Mutating an antibody Fv against the UPF0102 protein HMPREF1556_01299

The site on HMPREF1556_01299, a UPF0102 protein from Bacteroidota, poses a problem of mixed chemistry. A helix displays arginine, lysine and glutamate among its leucines, and a neighboring strand offers glycines and exposed backbone. A binder has to cover the nonpolar surface while compensating each charged or polar group for the water it displaces.

Target sequence: MDEHLQTGALGEELACRYLERKGYRILERNWHFGHKEVDIIAQWGETLIIAEVKTRGVGSHISARDSVALEKQEHLIRAANAYVRQHALDLEVRYDILALDLKEDGGYTIEHITSAFYPQLRSSRRSRATSRRSHR

Starting Fv: VH: QVQLVQSGAEVKKPGASVKVSCKASGYTFTSNIMHWVRQAPGQGLEWMGWINTYSGLTNYAQKVQGRVTMTADTSTSTAYMDLRSLRSDDTAVYYCARSLGRGPMGVWGQGTTVTVSS VL: DIVMTQTPLSLSVTPGQPASISCKSSQSLVDTDGDNLLYWYLQKPGQPPQLLIYEASNRASGVPDRFSGSGSGTDFTLKISRVEAEDVGIYYCMQDIQLYITFGQGTKVEIK

Modelled complex:
């Protein structure tokens, strides 16, 4: 029975339980807007959290900054904007990653990376031949 | 305001199956997972597993793996635990439970006594 | 599965006196944020369990301040500063750090 458990689905459930345990309020799971999907939408005070869940098997390494491609970031930002408009929200938006490692003995770890990326700075860096990049 | 009301006591013979129900009220049934925990007479608490009541995703304790099926009916806000191939050592009070605030299993049903005897 | 070991298994206490219950886990219960995922429950006679302490040291809503939890890693303690008649029952520790939840064996607290 449980051998058919999808690693991704379990990871998302554990991420939701983690966020609830830490005091976040879960608003949506697997929210769709057109072709966009957001794993978790949550609220923390006056902040709307758009969370991407990354789940790996034993021994995998996840880098928060390197694990969300710019195309995915753009999709999440557009989805968040749509959600905010649909619900007439006046909240700051934060983009988080929850990185889960599942272990063979039934253990798991969660790394919660808050503010994993920001709108516009990343899009500007990926523009071909643009001079609009942020200075270093 | 959150309540979990379970089905009544059951008497079964070895080899039979039992299906215990847990009806939820006072919250959105699909917003949380439902745990099942049992307690044999004079013994401690034994976690059996949980179900996500919306997706149907389950996670069963190793000891009951292969004999238990947990389901949920969202139209009636009722979770079910079906235990098959009953043995005398399955005699226990069976509880459903869900989280309350930051505490897992903060709200419990009243318990369902299942007696397995020849 | 993580083994949770409680001591003592039975405790007889004169009313008004303190009580202390130990819970030891076979593995660390510390999550990546440093929180200890250890919980204490009380089961009064004829009742389902009720949550007393969450995350090792935080009292659940409505729990009197004579109950306190402490400890970290693998060693945890529940203390009752002054035992009252209504505190009679069986106390369980529980871990929720792995996919498979486990309880300690229980500690029966009686008045006498």
């Amino acid at each position: 029975m449980d051998e058919h458990l999808q690693t991704g689905a379990l990871g998302e459930e554990l991420a939701c339980r983690y966020l609830e345990r830490k005091g976040y309020r879960i608003l949506e799971r697997n929210w769709h807007f057109g072709h966009k999907e957001v794993d978790i939408i949550a609220q923390w005070g006056e902040t709307l959290i758009i969370a991407e869940v990354k789940t790996r098997g034993v021994g995998s390494h996840i880098s928060a900054r390197d694990s969300v491609a710019l195309e995915k970031q753009e999709h999440l930002i557009r989805a968040a904007n749509a959600y905010v408009r649909q619900h007439a929200l006046d909240l700051e938006v934060r983009y988080d990653i929850l990185a889960l490692d599942l272990k063979e003995d039934g253990g798991y770890t969660i790394e919660h990376i808050t503010s994993a990326f920001y709108p516009q700075l990343r899009s500007s860096r990926r523009s071909r031949a643009t001079s609009r990049r942020s200075h270093r | 305001q959150v309540q979990l009301v379970q089905s009544g006591a059951e008497v079964k013979k070895p080899g039979a199956s039992v299906k215990v129900s847990c009806k939820a009220s006072g919250y959105t049934f699909t917003s949380n997972i439902m745990h099942w925990v049992r307690q044999a007479p004079g013994q401690g608490l034994e976690w059996m597993g949980w179900i996500n009541t919306y997706s149907g995703l389950t996670n069963y304790a190793q000891k009951v793996q292969g004999r238990v099926t947990m389901t949920a009916d969202t139209s009636t806000s009722t979770a079910y635990m079906d235990l098959r191939s009953l043995r005398s050592d399955d005699t226990a009070v069976y509880y459903c439970a869900r989280s309350l605030g930051r505490g897992p299993m903060g709200v419990w049903g009243q318990g369902t006594t299942v007696t397995v005897s020849s | 599965d993580i083994v949770m070991t409680q001591t003592p298994l039975s405790l007889s206490v004169t009313p008004g006196q303190p009580a202390s219950i130990s819970c030891k886990s076979s593995q660390s219960l510390v999550d990546t944020d440093g929180d200890n995922l250890l919980y204490w429950y009380l089961q009064k006679p004829g009742q389902p369990p009720q949550l007393l302490i969450y995350e090792a040291s935080n009292r659940a809503s409505g729990v009197p301040d004579r109950f306190s939890g402490s400890g970290s890693g693998t060693d945890f303690t529940l203390k009752i500063s002054r035992v009252e008649a209504e505190d009679v029952g069986i106390y369980y520790c529980m871990q929720d750090i792995q996919l498979y939840i486990t309880f300690g064996q229980g500690t029966k607290v009686e008045i006498k």

All structures and binding outcomes here are computed predictions, and none has been tested by experiment. Binder residues carry H: for the heavy chain or L: for the light chain, and residues without a prefix belong to the target. Numbering runs sequentially along each chain and follows no antibody scheme.

In the starting model, CDR-H2 lies against A9, L10 and E13, and CDR-L3 reaches L10, L14, R17 and the strand around G107. CDR-L1 meets Y18, R21, K22 and the strand at I110, and CDR-H3 also touches R21. Each step makes one mutation in the parent sequence, meaning the best design so far, and is judged against it.

1. For the L:D35→F variant, the predicted interface with the target is far worse. In the parent sequence, this CDR-L1 aspartate forms a salt bridge with K22 on the target helix. With phenylalanine there, the Fv cannot be placed reliably on the target, so there are no new contacts to read. A reasonable inference is that the lysine loses a charge partner and faces a bulky ring instead. L:D35 stays.

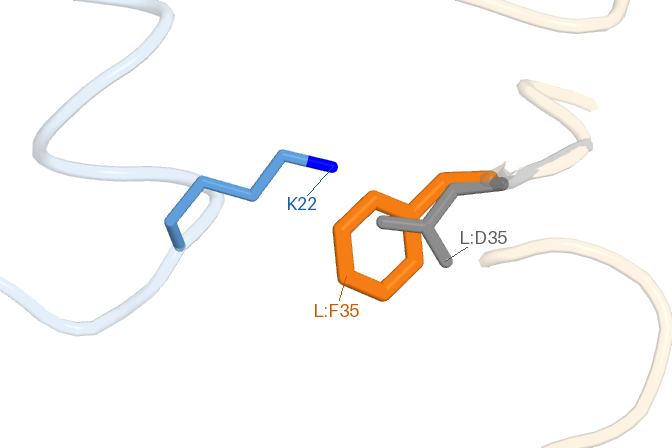
L:D35→F is shown near K22 with the variant laid onto the parent's pose, the old side chain in gray, the new one in orange and the target residue in blue. Only one of the repeated predictions is pictured each time, with dashes for its possible hydrogen bonds; the text goes by what most predictions agree on, which may be fewer bonds.

2. If the binder is given H:N59→H, it is predicted to bind the target far worse. This CDR-H2 asparagine has no consistent contact with the target, and the histidine variant yields no trustworthy model of the complex. The contacts therefore do not explain the loss, although the larger ring might disturb neighboring binder residues. The mutation is dropped.

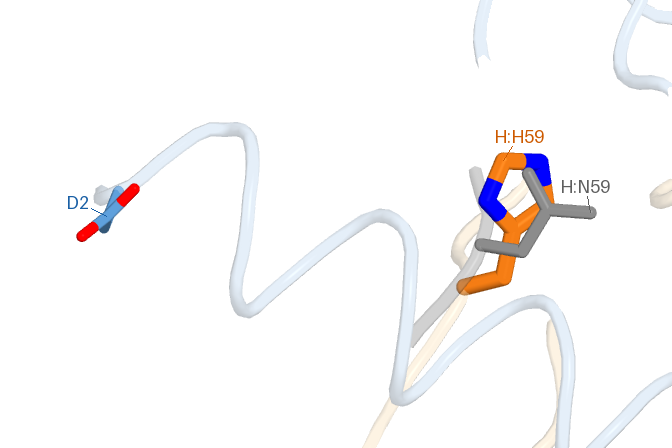
H:N59→H is shown with target residue D2.

3. In silico, L:L99→F should lower affinity sharply. The CDR-L3 leucine nestles against L10 and L14 of the helix and G106 and Y108 of the strand, and its backbone hydrogen-bonds to that of G106. The phenylalanine variant has no well-defined binding mode. Both side chains are hydrophobic, so the difficulty is probably shape: a flat, rigid ring may not fit a space that suits a branched leucine. L:L99 is retained.

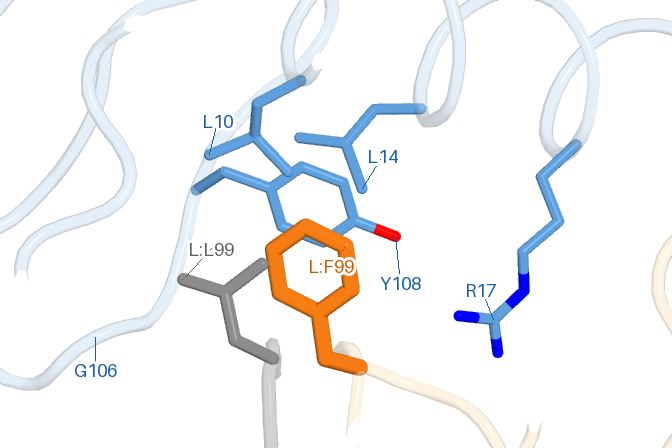
L:L99→F is shown with L10, L14, R17, G106 and Y108.

4. Versus the parent sequence, the H:H35→D variant is predicted to be much the weaker binder. The CDR-H1 histidine only grazes R17, and with aspartate the placement of the Fv becomes uncertain. So faint a contact does not account for so large a loss. This position usually lies near the junction of the two variable domains, where a partly buried charge could unsettle the loops, even with a target arginine nearby. The histidine stays.

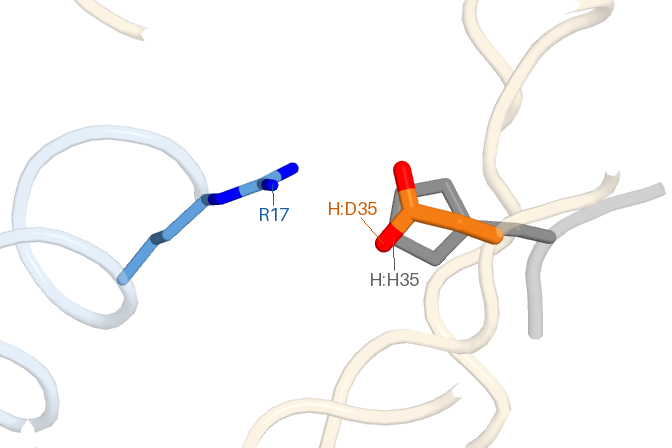
H:H35→D is shown with R17.

5. With L:D35→Y, predicted binding suffers badly. The carboxylate that pairs with K22 is again removed, and again no dependable complex emerges. Tyrosine adds a hydroxyl to the ring tried in step 1, but a neutral hydrogen-bonding group is apparently no substitute for a compact anion. Since both mutations remove charge and add bulk, these two costs cannot be separated. The parent sequence is unchanged.

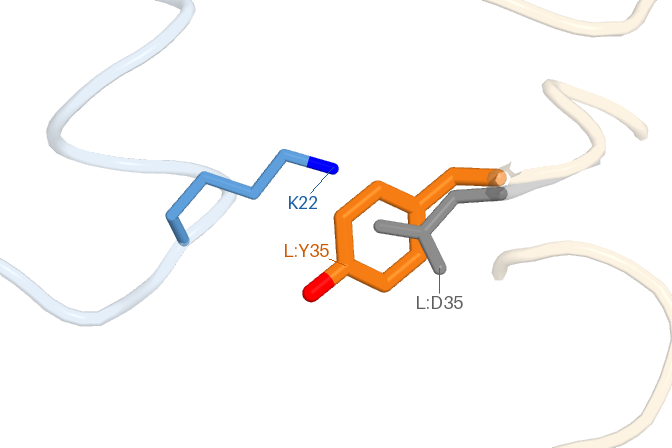
L:D35→Y is shown near K22, with the variant laid onto the parent's pose.

6. For the H:R102→Q variant, the modelled interface is worse. The CDR-H3 arginine lies against R21 and donates a hydrogen bond to its backbone, whereas the glutamine variant cannot be positioned with confidence. Glutamine can donate hydrogen bonds too, but it is shorter and uncharged, so it may fail to reach or hold the same carbonyl. H:R102 is kept.

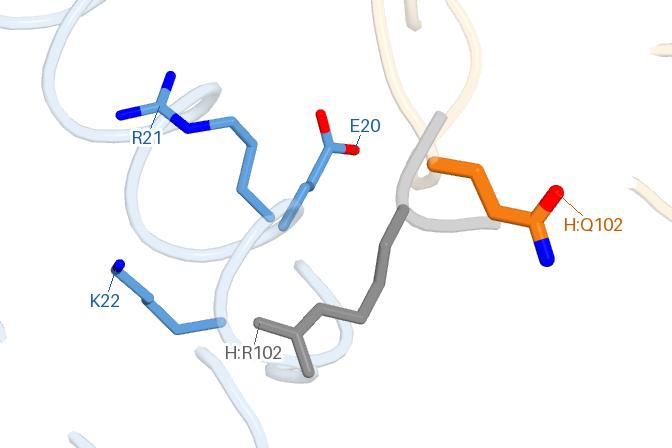
H:R102→Q is shown with E20, R21 and K22.

7. Given H:S99→D, the binder is expected to bind the target far better. The CDR-H3 serine makes no lasting contact with the target, while the aspartate forms a salt bridge with R17. That arginine already pairs with L:D96, and its broad guanidinium group can engage carboxylates from both chains, which probably explains the gain. The contrast with step 4 suggests that an acid near R17 helps only when suitably placed. H:D99 enters the parent sequence.

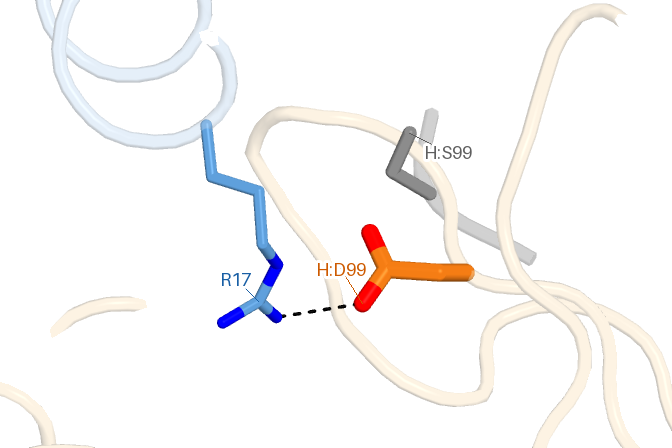
H:S99→D is shown with R17.

8. In silico, L:Q98→T should raise affinity for the target. The CDR-L3 glutamine rests on G106 and G107, and threonine rests on G107 alone, so added contact is not the explanation. Glycines present bare backbone, and a short, β-branched residue may settle against it with less loss of freedom than a long, flexible one. L:T98 is carried forward alongside H:D99.

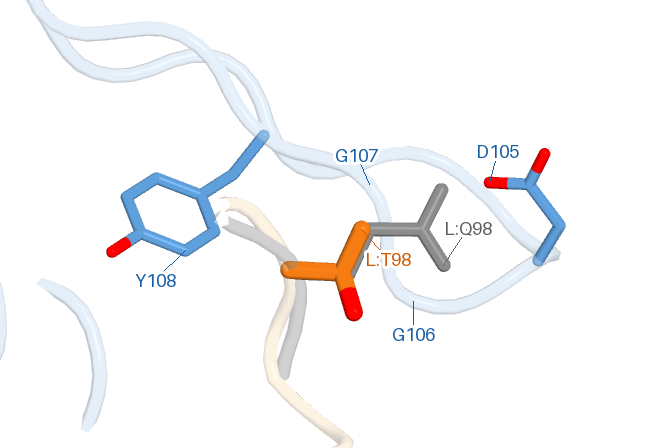
L:Q98→T is shown with D105, G106, G107 and Y108.

9. Against the updated parent sequence, the L:T98→G variant is computed to be the weaker binder. Threonine's packing against G107 gives way to glancing contact with G106, G107 and Y108. Shortening this residue evidently has a limit: glycine offers no side chain to lay on the strand, and it may also loosen the loop that carries L:L99. Threonine remains.

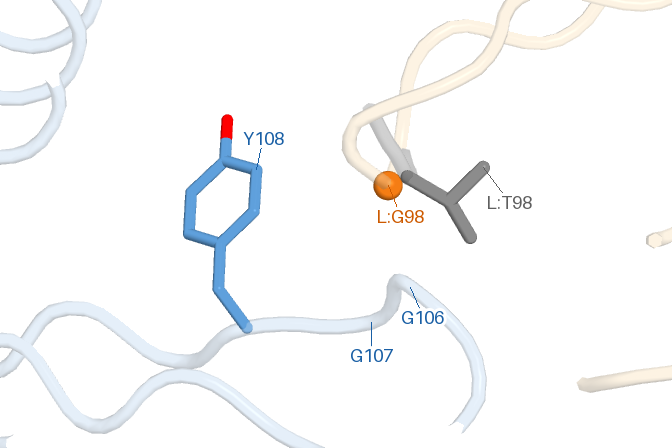
L:T98→G is shown with G106, G107 and Y108.

10. With L:E55→D, predicted binding is essentially unaffected. In the current parent, this CDR-L2 glutamate leans on R21 without a salt bridge, and the shorter aspartate hardly reaches it. The packing seems to contribute little, and any longer-range attraction to the arginine would survive because the charge is conserved. With nothing gained, L:E55 stays.

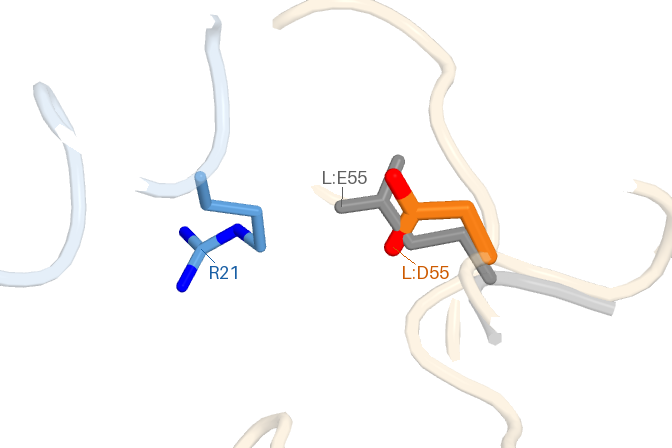
L:E55→D is shown with R21.

11. For the L:T32→F variant, the computed interface is worse. The CDR-L1 threonine sits against I110 and hydrogen-bonds to its backbone. Phenylalanine touches both I110 and E111, but the hydrogen bond disappears. An exposed strand backbone has polar groups that need partners, and covering them with a ring probably does not repay the loss of a hydroxyl. The mutation is set aside.

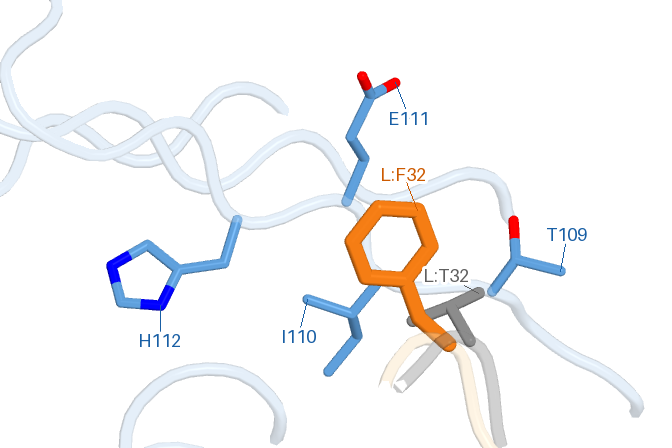
L:T32→F is shown with T109, I110, E111 and H112 of the target.

12. If the binder receives H:D99→Q, it is predicted to bind worse. The salt bridge with R17 is lost, and glutamine merely brushes E20. Neither serine nor glutamine, both polar but neutral, matches aspartate here, which supports the inference that the benefit in step 7 comes from a well-placed negative charge. H:D99 is retained.

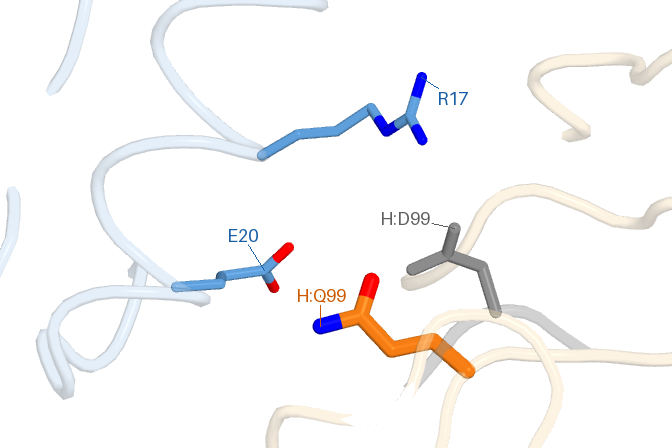
H:D99→Q is shown with R17 and E20.

13. In silico, L:L99→G should greatly lower affinity. Glycine removes the side chain that fills the space among L10, L14, G106 and Y108, and the variant has no reliable bound arrangement. It could in principle still make the backbone hydrogen bond to G106, so lost packing or a more mobile loop is the likelier cause. Together with step 3, this suggests a pocket that is selective for size. Leucine stays.

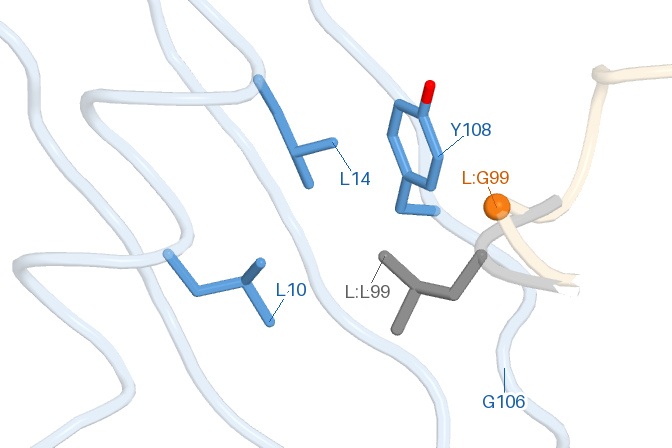
L:L99→G is shown with L10, L14, G106 and Y108, with the variant laid onto the parent's pose.

14. Compared with the parent sequence, the L:T98→K variant is predicted to be a far weaker binder. Where threonine touches G107, lysine lies along G106 and G107 and forms a salt bridge with D105 in a target loop. Elsewhere, H:R102 gains packing against R21. These contacts look favorable and do not explain the result. Immobilizing and partly desolvating a long, charged side chain may cost more than the new salt bridge returns. L:T98 is kept.

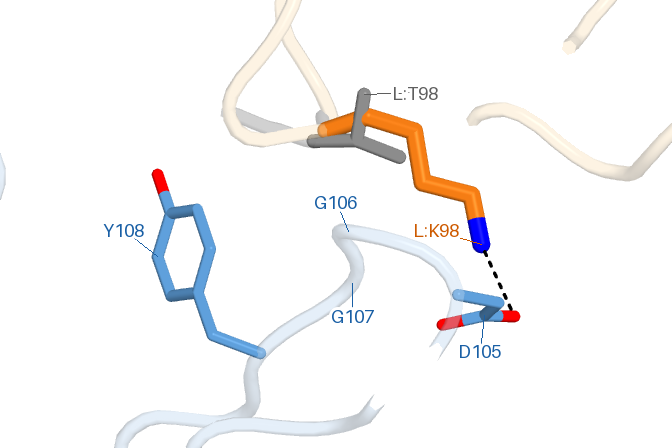
L:T98→K is shown with D105, G106, G107 and Y108.

15. With H:N52→S, predicted binding improves. Both asparagine and serine at this CDR-H2 position touch E13 and hydrogen-bond to it, so the differences lie in the surroundings. H:Y54 now rests against R29 and forms hydrogen bonds to the R29 backbone and to N30. Meanwhile, H:W50 and H:L57 lose their packing against E13, and L:D31 loses its salt bridge with R21. The smaller serine may let the loop settle differently while still holding E13, with the new tyrosine contacts outweighing those given up. H:S52 joins the parent sequence.

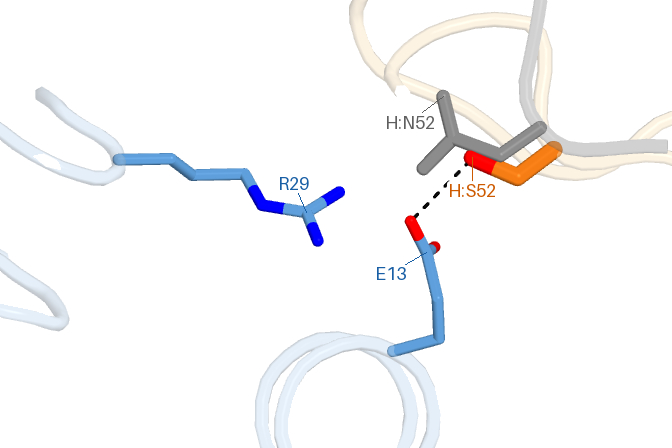
H:N52→S is shown with E13 and R29.

16. For the L:Y39→E variant, the predicted interface is about as good as the parent's. The CDR-L1 tyrosine makes only marginal contact with R21, and glutamate makes no persistent contact with the target. No salt bridge forms despite the nearby arginine, so little appears to be gained or lost. The parent sequence keeps L:Y39.

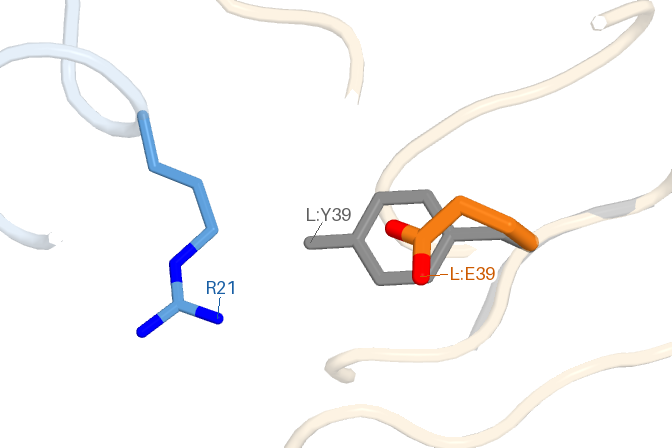
L:Y39→E is shown with R21.

17. Given L:I101→T, the binder is expected to bind much as before. This CDR-L3 isoleucine just skims R17, and the smaller, more polar threonine has no stable contact with the target. The position seems peripheral enough to tolerate the exchange, which is not carried forward.

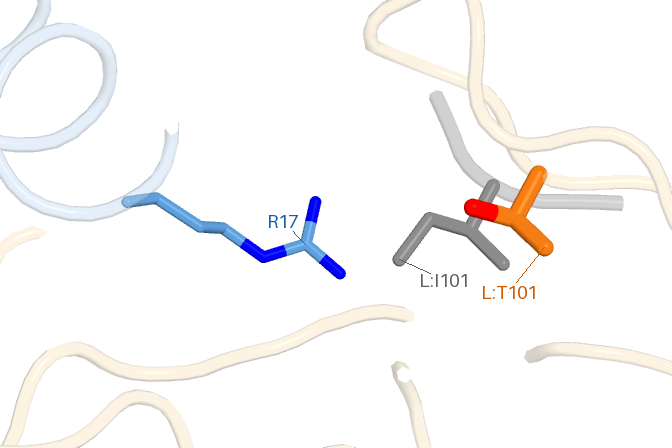
L:I101→T is shown with R17.

The best design of the series is the parent sequence established in step 15, carrying H:N52→S/H:S99→D/L:Q98→T. It is predicted to bind far better than the starting Fv, and its interface is modelled with confidence.

Final Fv: VH: QVQLVQSGAEVKKPGASVKVSCKASGYTFTSNIMHWVRQAPGQGLEWMGWISTYSGLTNYAQKVQGRVTMTADTSTSTAYMDLRSLRSDDTAVYYCARDLGRGPMGVWGQGTTVTVSS VL: DIVMTQTPLSLSVTPGQPASISCKSSQSLVDTDGDNLLYWYLQKPGQPPQLLIYEASNRASGVPDRFSGSGSGTDFTLKISRVEAEDVGIYYCMQDITLYITFGQGTKVEIK

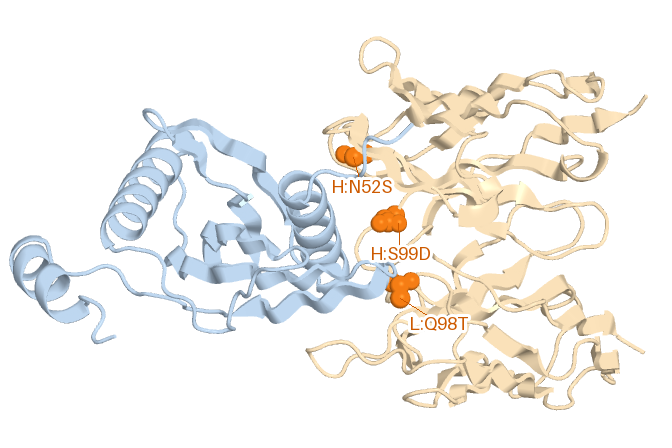
The whole final complex is shown with the target in pale blue, the binder in pale orange and the side chains of H:N52→S/H:S99→D/L:Q98→T as orange spheres.

Against this target, the predictions favor carboxylates that pair directly with the basic residues of the helix. H:D99 and L:D96 hold R17, while L:D31, L:D33 and L:D35 surround K22, with L:D33 also hydrogen-bonding to Y18. Of these, H:D99 and L:D35 are tested by mutation, and aspartate outranks every alternative tried. Beside the charged patch, the models favor a medium-sized aliphatic side chain, L:L99, between L10, L14 and Y108, with H:W50 and H:L57 also covering L10.

Around this core, the preference is for compact polar residues: L:T98 against G107, L:T32 at the backbone of I110, and H:S52 at E13, in a loop that also brings H:S55 to E13 and H:Y54 to R29 and N30. The backbone of R21 is better served by the long H:R102 than by glutamine. L:Y39, L:E55 and L:I101 each tolerate the one substitution tried.

The predictions argue against aromatic rings in place of L:T32, L:D35 or L:L99, glycine in place of L:T98 or L:L99, and lysine in place of L:T98. They also favor keeping H:H35 and H:N59, where the mutations tried are costly despite little direct contact with the target. An added charge is favored only where it both reaches a partner and suits its place in the loop.